# Antibody side-chain swaps against Ubiquitin-like protein 3

The target is Ubiquitin-like protein 3: MTTQRDLDMVHLRLILVSGKTQDFTFSPNDSATDIAKHVFDNWPAGWEEEQVSSPSILRLIFQGRFLHGNVTLGALKLPPGRTTVMHLVARETLPEPNSHDEQTLTPPEPRW

The starting antibody Fv, with heavy (H:) and light (L:) chains each numbered sequentially: VH: QVQLVQSGAEVKKPGASVKVSCKASGYTFSSDVIHWVRQAPGQGLEWMGWILPNSGIKNYAQKVQGRVTMTADTSTSTAYMDLRSLRSDDTAVYYCAREVGEIVMAVWGQGTTVTVSS VL: DIVMTQTPLSLSVTPGQPASISCKSSQSLDDGDIVIELYWYLQKPGQPPQLLIYEVSNRFSGVPDRFSGSGSGTDFTLKISRVEAEDVGIYYCMQSTHTPPTFGQGTKVEIK

Every structure and outcome here is a computational prediction, not a laboratory measurement.

## Variant 1

Problem: What happens with H:Asn54Tyr, H:Ile57Phe, H:Ile103Arg and L:Tyr54Ser?

Solution: The variant ranks far worse than the start, which remains the working design. In CDR-H2, H:Asn54 ordinarily hydrogen-bonds to the backbone of target Ala90, while H:Ile57 rests against target Val17, Ile61 and Val89. Aromatic rings may crowd this patch, but without a reliable model of the variant, the cause stays open.

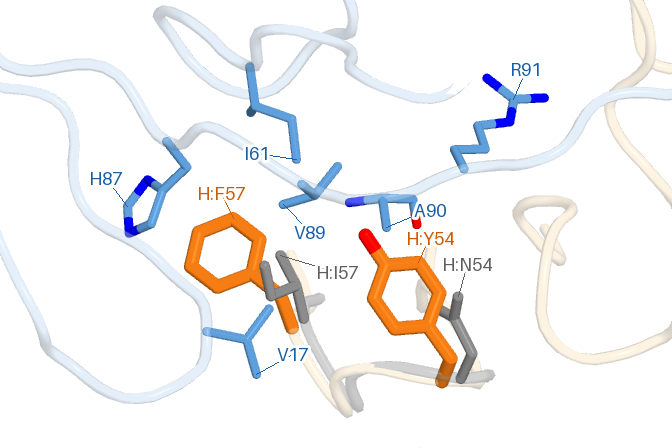
H:Ile57Phe and H:Asn54Tyr are overlaid on the earlier pose, old side chains gray and new orange, with target Val17, Ile61, Val89 and Ala90 in blue. Here and below, any dashes link polar atoms that lie close in one sampled model; a bond that most other predictions lack is treated as absent in the text.

## Variant 2

Problem: How do H:Val33Leu, H:Trp50Leu, H:Arg98Gly and H:Val100Leu fare?

Solution: They are predicted to weaken binding greatly and are dropped. In the working design, H:Val33 and H:Trp50 meet target Phe66, and the tryptophan hydrogen-bonds to the backbone of target Gly64. Leucine's side chain cannot supply that bond, which may matter, although the new contacts are uncertain.

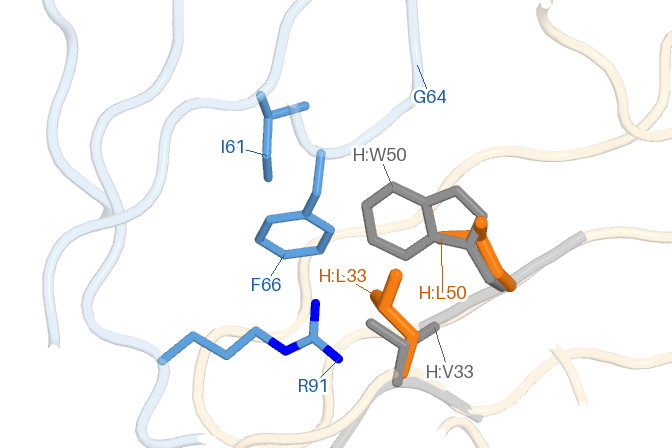
H:Trp50Leu and H:Val33Leu are overlaid on the earlier pose beside target Gly64 and Phe66.

## Variant 3

Problem: What comes of pairing H:Gly101Tyr with L:Glu37Asp?

Solution: The ranking hardly moves, so neither swap is kept. In a shifted pose, CDR-H3 position 101 trades a backbone hydrogen bond to target Arg91 for contact with target Leu94 and Pro97, perhaps an even exchange. The shorter L:Asp37 preserves the hydrogen bond to target His68.

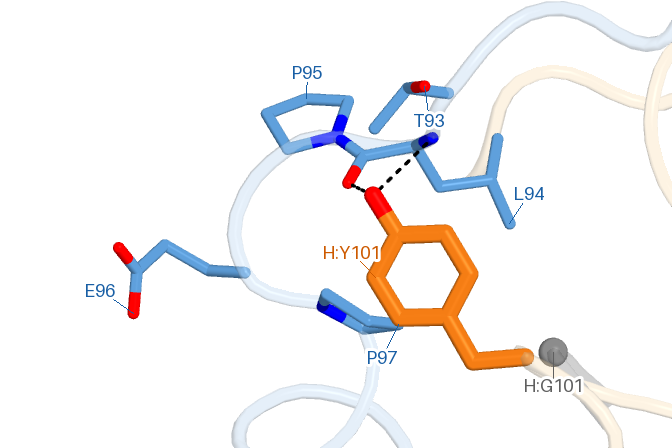
H:Gly101Tyr is shown with target Leu94 and Pro97.

## Variant 4

Problem: Where do H:Asn59Asp, H:Arg98Tyr, L:Asp33Thr and L:Arg59Lys lead?

Solution: This set underperforms badly in silico and is discarded. Beforehand, H:Asn59 hydrogen-bonds to the backbone of target Gly64, and the L:Arg59 backbone to target Asn98. H:Arg98 and L:Asp33 only graze target Leu94 and Asn70, respectively. No dependable structure emerges to explain the decline.

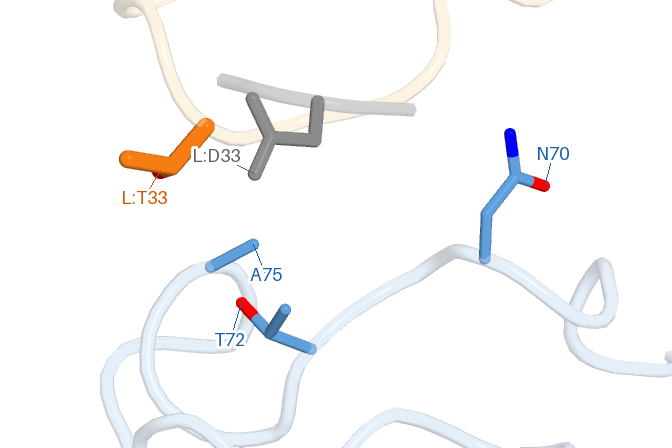
L:Asp33Thr appears near target Asn70, Thr72 and Ala75.

## Variant 5

Problem: What do H:Leu52Phe and H:Ile103Gly do together?

Solution: The pair is predicted to strengthen binding and enters the working design. H:Phe52 keeps leucine's contact with target Arg91 and adds target Phe66, plausible partners for an aromatic ring. H:Gly103 gives up contact with target Glu96.

As the pose shifts, H:Val104 and L:Tyr54 meet target Pro97, while H:Ser31 loses its hydrogen bond to target Glu92. Either swap could be responsible for the gain.

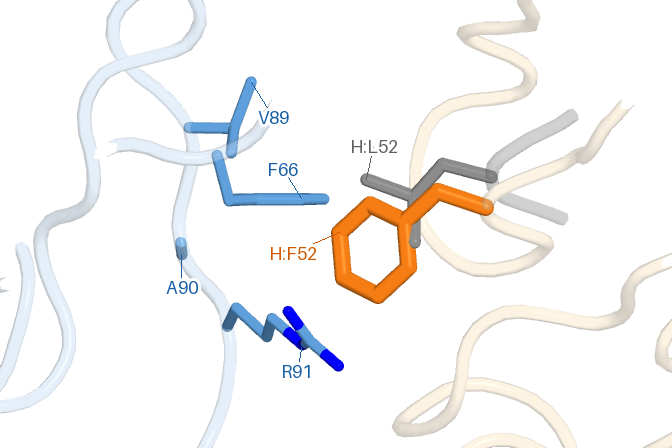
H:Leu52Phe is shown with target Phe66 and Arg91.

## Variant 6

Problem: What should we expect from H:Ser31Val, H:Arg98Trp and H:Val100Ile?

Solution: The variant ranks worse and is set aside. H:Trp98 reaches target Leu94, but H:Val31 has no stable partner, and H:Ile100 keeps target Pro97 while losing target Glu102. The shifted pose also breaks a salt bridge between L:Asp31 and target Arg65. These losses may outweigh the added packing.

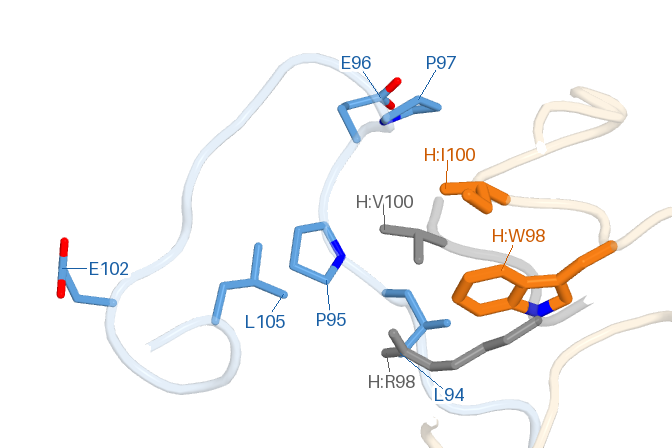
H:Val100Ile and H:Arg98Trp appear with target Leu94, Pro97 and Glu102.

## Variant 7

Problem: How does the design respond to H:Phe52Ser and L:Asp33Asn?

Solution: Predicted binding weakens sharply, and both swaps are dropped. L:Asp33 has no lasting target contact to lose, whereas H:Phe52 lies against target Phe66 and Arg91. Small, polar serine probably leaves that space unfilled, though the variant cannot be placed reliably.

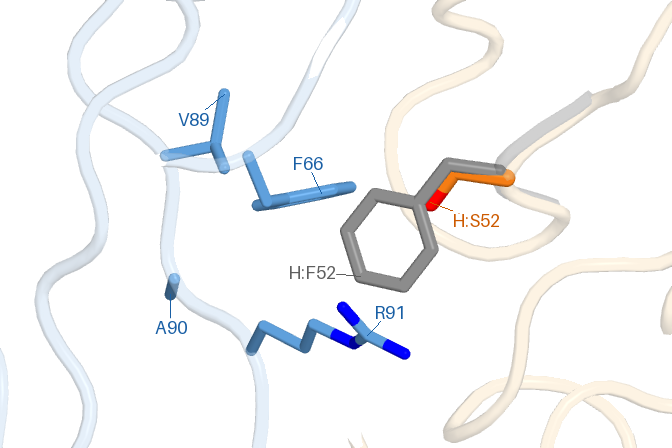
H:Phe52Ser is overlaid on the earlier pose beside target Phe66 and Arg91.

## Variant 8

Problem: What follows from H:Ser55Asp, H:Val104Trp and L:Tyr54Met?

Solution: The ranking is far worse, so the working design stands. There, H:Ser55 touches target Val17, H:Val104 touches target Pro97, and framework residue L:Tyr54 hydrogen-bonds to target Asn98. The new arrangement is uncertain, but charge beside valine, extra bulk and a missing hydroxyl are all possible costs.

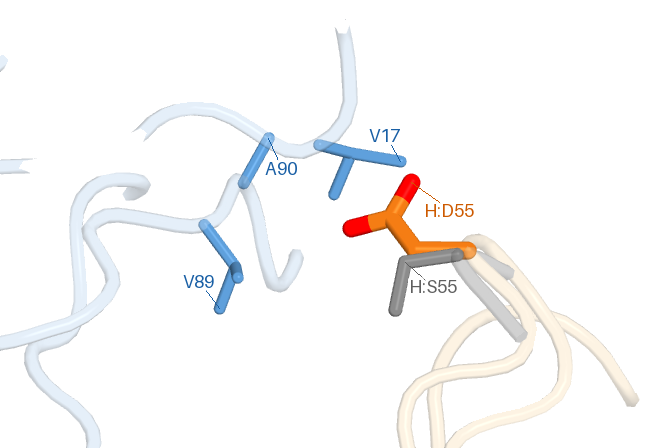
H:Ser55Asp is drawn with target Val17, Val89 and Ala90.

## Variant 9

Problem: How do H:Gly101Tyr, L:Asp33Gly, L:Ser96Glu and L:Pro101Phe fare?

Solution: The variant outperforms the working design in silico and replaces it. H:Tyr101 lies along target Pro95, Glu96 and Pro97, where glycine offers little surface. In CDR-L3, L:Phe101 meets target Arg65, a contact proline lacks. L:Gly33 and L:Glu96 merely brush the target.

The two rings may more than repay the contacts lost by H:Val100 and H:Val104. Tyrosine cannot take sole credit, since it also appears in the neutral variant 3.

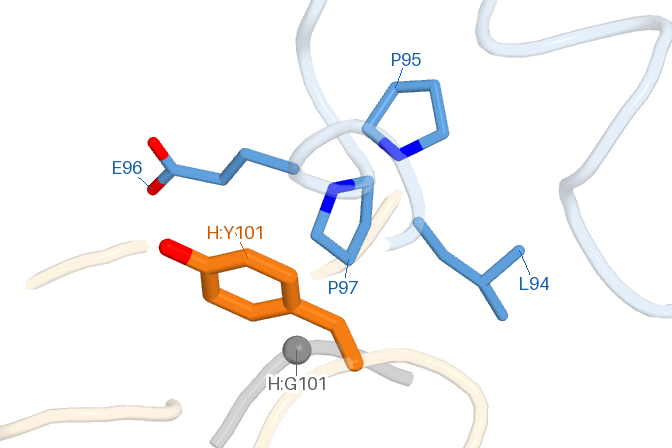
H:Gly101Tyr appears beside target Pro95, Glu96 and Pro97.

## Variant 10

Problem: What happens with H:Arg98Leu, L:Ile34Ser and L:Glu37Asp?

Solution: The trio ranks better and is carried forward. In CDR-L1, L:Ser34 replaces packing against target Asn70 with a hydrogen bond, which suits an amide. L:Asp37 retains target His68 and adds a salt bridge to target Arg65. Neither H:Arg98 nor H:Leu98 steadily engages the target.

The pose shifts, bringing H:Ser31 to target Arg91 and Glu92 and removing light-chain contacts with target Trp112. Better polar pairing may explain the gain, but it seems to depend on context: the same aspartate makes no bridge in variant 3.

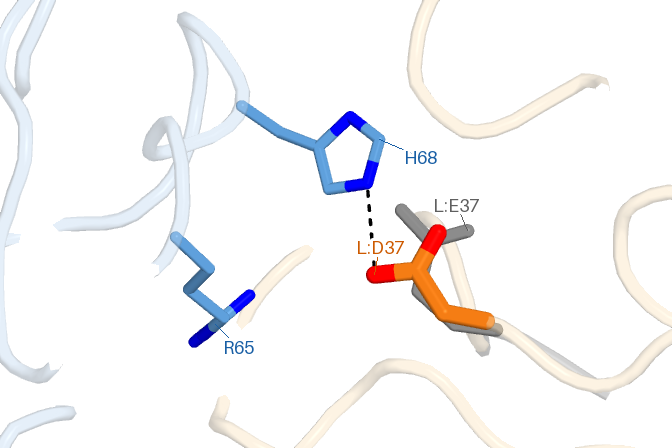
L:Glu37Asp is shown with target Arg65 and His68.

## Variant 11

Problem: What is the effect of H:Val107Ile with L:Phe101Trp?

Solution: Binding is predicted to weaken, and neither swap stays. Heavy position 107 has no stable target contact either way, while L:Trp101 loses phenylalanine's contact with target Arg65. The larger ring may fit poorly.

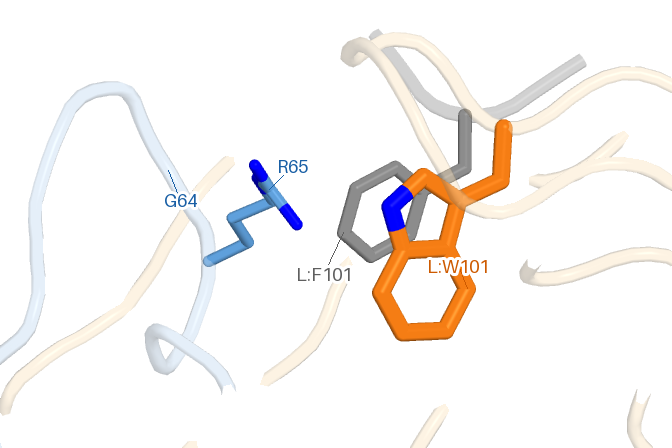
L:Phe101Trp is drawn near target Gly64 and Arg65.

## Variant 12

Problem: And if L:Phe101Trp comes with H:Tyr101Arg?

Solution: This pair ranks far worse and is rejected. H:Arg101 only skims target Arg91 and Glu96, giving up tyrosine's packing without gaining a salt bridge. L:Trp101 scarcely reaches target Arg65, and the pose shift costs H:Ser31 its contacts. Positive charge near target Arg91 may add to the penalty.

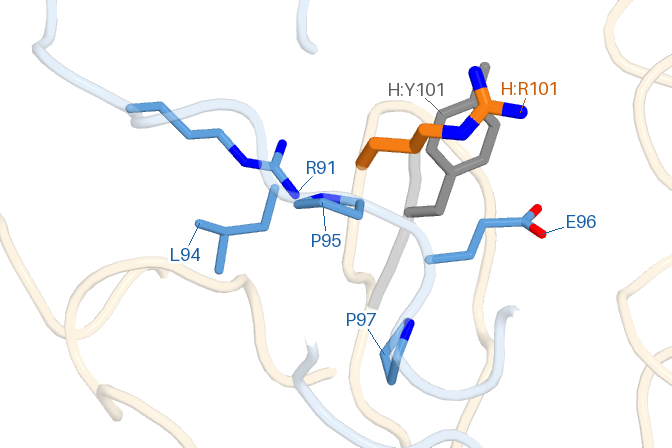
H:Tyr101Arg appears with target Arg91, Pro95, Glu96 and Pro97.

## Variant 13

Problem: Where do H:Phe52Leu, H:Tyr101Gly, L:Gly32Glu and L:Thr99Ser lead?

Solution: They rank about level with the working design, which stays. Removing the rings sacrifices packing against target Phe66, Ala90 and Pro95 through Pro97, and L:Ser99 loses the hydrogen bond to target Gln63. In the shifted pose, L:Glu32 takes over from L:Asp31 in bridging to target Arg65, and H:Asn59 bonds to target Gly64. Such gains may compensate.

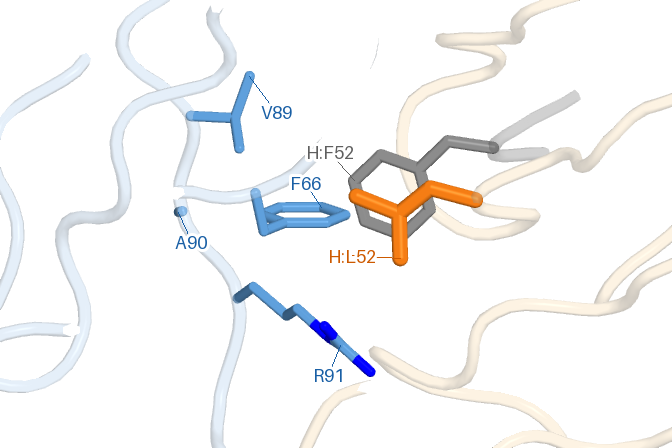
H:Phe52Leu is shown with target Phe66, Ala90 and Arg91.

## Variant 14

Problem: What comes of H:Phe29Ile, L:Asp31Glu, L:Asp37His and L:Phe101Glu?

Solution: The variant underperforms by a wide margin in silico and is dropped. L:Glu31 preserves its salt bridge to target Arg65, but L:His37 forms none, and L:Glu101 does not engage that arginine. H:Ile29 also loses target Leu94. The accumulated losses probably matter more than any one.

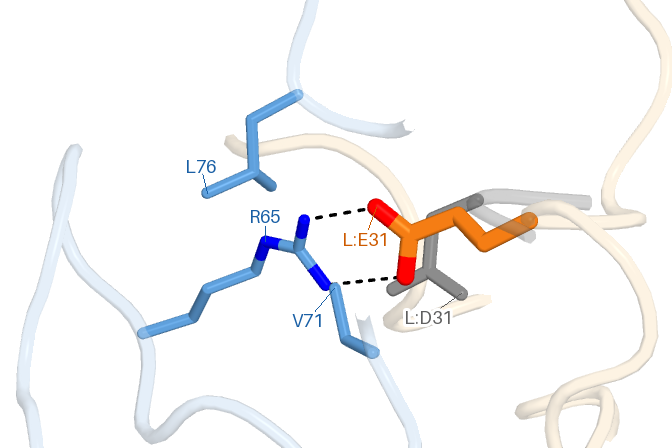
L:Asp31Glu is drawn with target Arg65, Val71 and Leu76.

## Variant 15

Problem: How does the design respond to H:Asn59Thr, H:Glu102Ile and L:Phe101Ser?

Solution: Predicted binding is essentially unchanged, and the swaps are not adopted. H:Thr59 still touches target Gly64. H:Ile102 exchanges a salt bridge with target Arg59 for packing against target Phe66 and His68. That may offset the contacts with target Arg65 lost at L:Ser101 and L:Asp37.

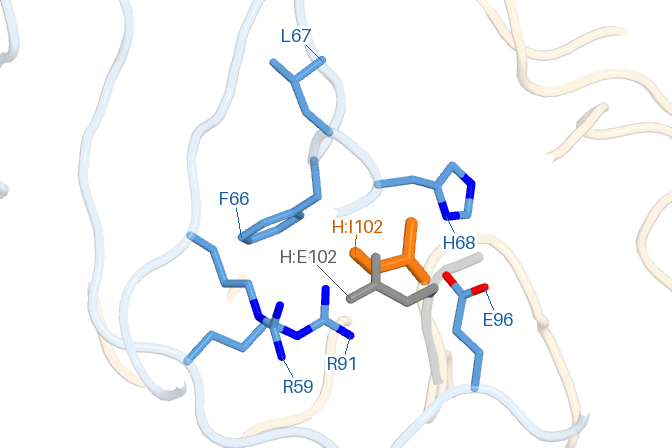
H:Glu102Ile appears with target Arg59, Phe66 and His68.

## Variant 16

Problem: What do H:Phe52Leu, L:Gly32Phe and L:Thr99Ser do together?

Solution: They rank about the same, leaving the working design in place. H:Leu52 holds only target Arg91, L:Ser99 loses the bond to target Gln63, and L:Asp31 loses its salt bridge. Possibly balancing this, L:Phe32 settles against the hydrophobic target residues Val71 and Leu76, and H:Asn59 bonds to target Gly64.

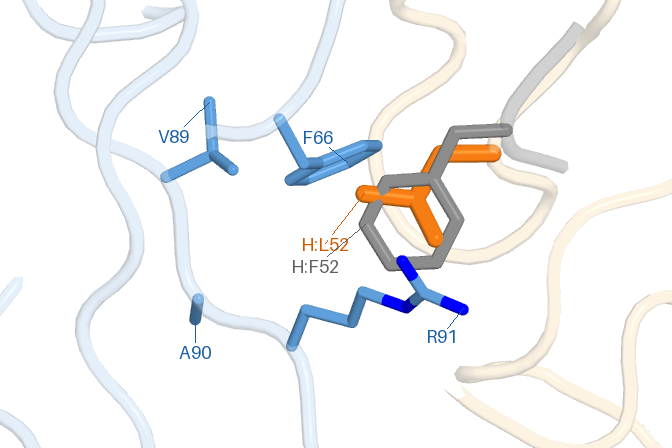
H:Phe52Leu is drawn beside target Phe66, Val89, Ala90 and Arg91.

## What the target wants from a binder

Variant 10 is the best design overall and ranks far better than the start. It carries H:Leu52Phe, H:Arg98Leu, H:Gly101Tyr, H:Ile103Gly, L:Asp33Gly, L:Ile34Ser, L:Glu37Asp, L:Ser96Glu and L:Pro101Phe, and its interface is modelled with confidence.

Its sequence: VH: QVQLVQSGAEVKKPGASVKVSCKASGYTFSSDVIHWVRQAPGQGLEWMGWIFPNSGIKNYAQKVQGRVTMTADTSTSTAYMDLRSLRSDDTAVYYCALEVYEGVMAVWGQGTTVTVSS VL: DIVMTQTPLSLSVTPGQPASISCKSSQSLDDGGSVIDLYWYLQKPGQPPQLLIYEVSNRFSGVPDRFSGSGSGTDFTLKISRVEAEDVGIYYCMQETHTPFTFGQGTKVEIK

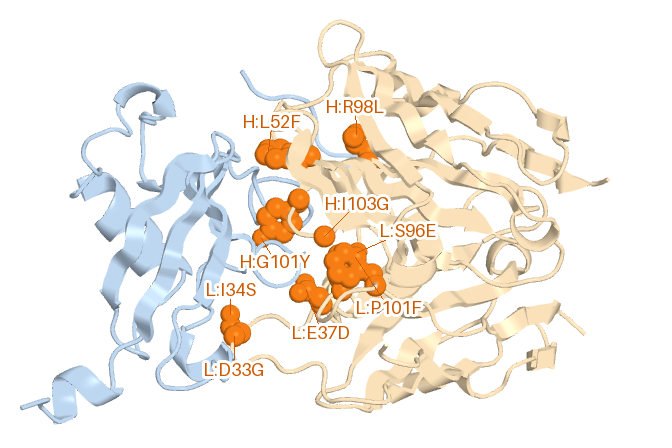
The final complex shows the target in pale blue and the binder in pale orange, with side chains that differ from the start as orange spheres.

Because every variant combines swaps, preferences at single positions are inferences. On the heavy chain, the predictions favor aromatic H:Trp50 and H:Phe52 around target Phe66, aliphatic H:Ile57 against target Ile61 and Val89, and H:Tyr101 along target Pro95 through Pro97. The acids H:Glu99 and H:Glu102 pair with target Arg91 and Arg59, respectively.

On the light chain, they favor surrounding target Arg65 with the acids L:Asp31 and L:Asp37 and the ring of L:Phe101. Hydrogen bonds join L:Ser34 to target Asn70, L:Asp37 to target His68, and L:Tyr54 to target Glu96 and Asn98.

H:Leu52, H:Gly101, H:Ile102 and L:Ser101 appear tolerable when other contacts compensate. The predictions argue against combinations that shrink H:Trp50, put serine at heavy position 52, add bulk or charge near target Val17, or introduce H:Arg101, L:Trp101 or L:His37.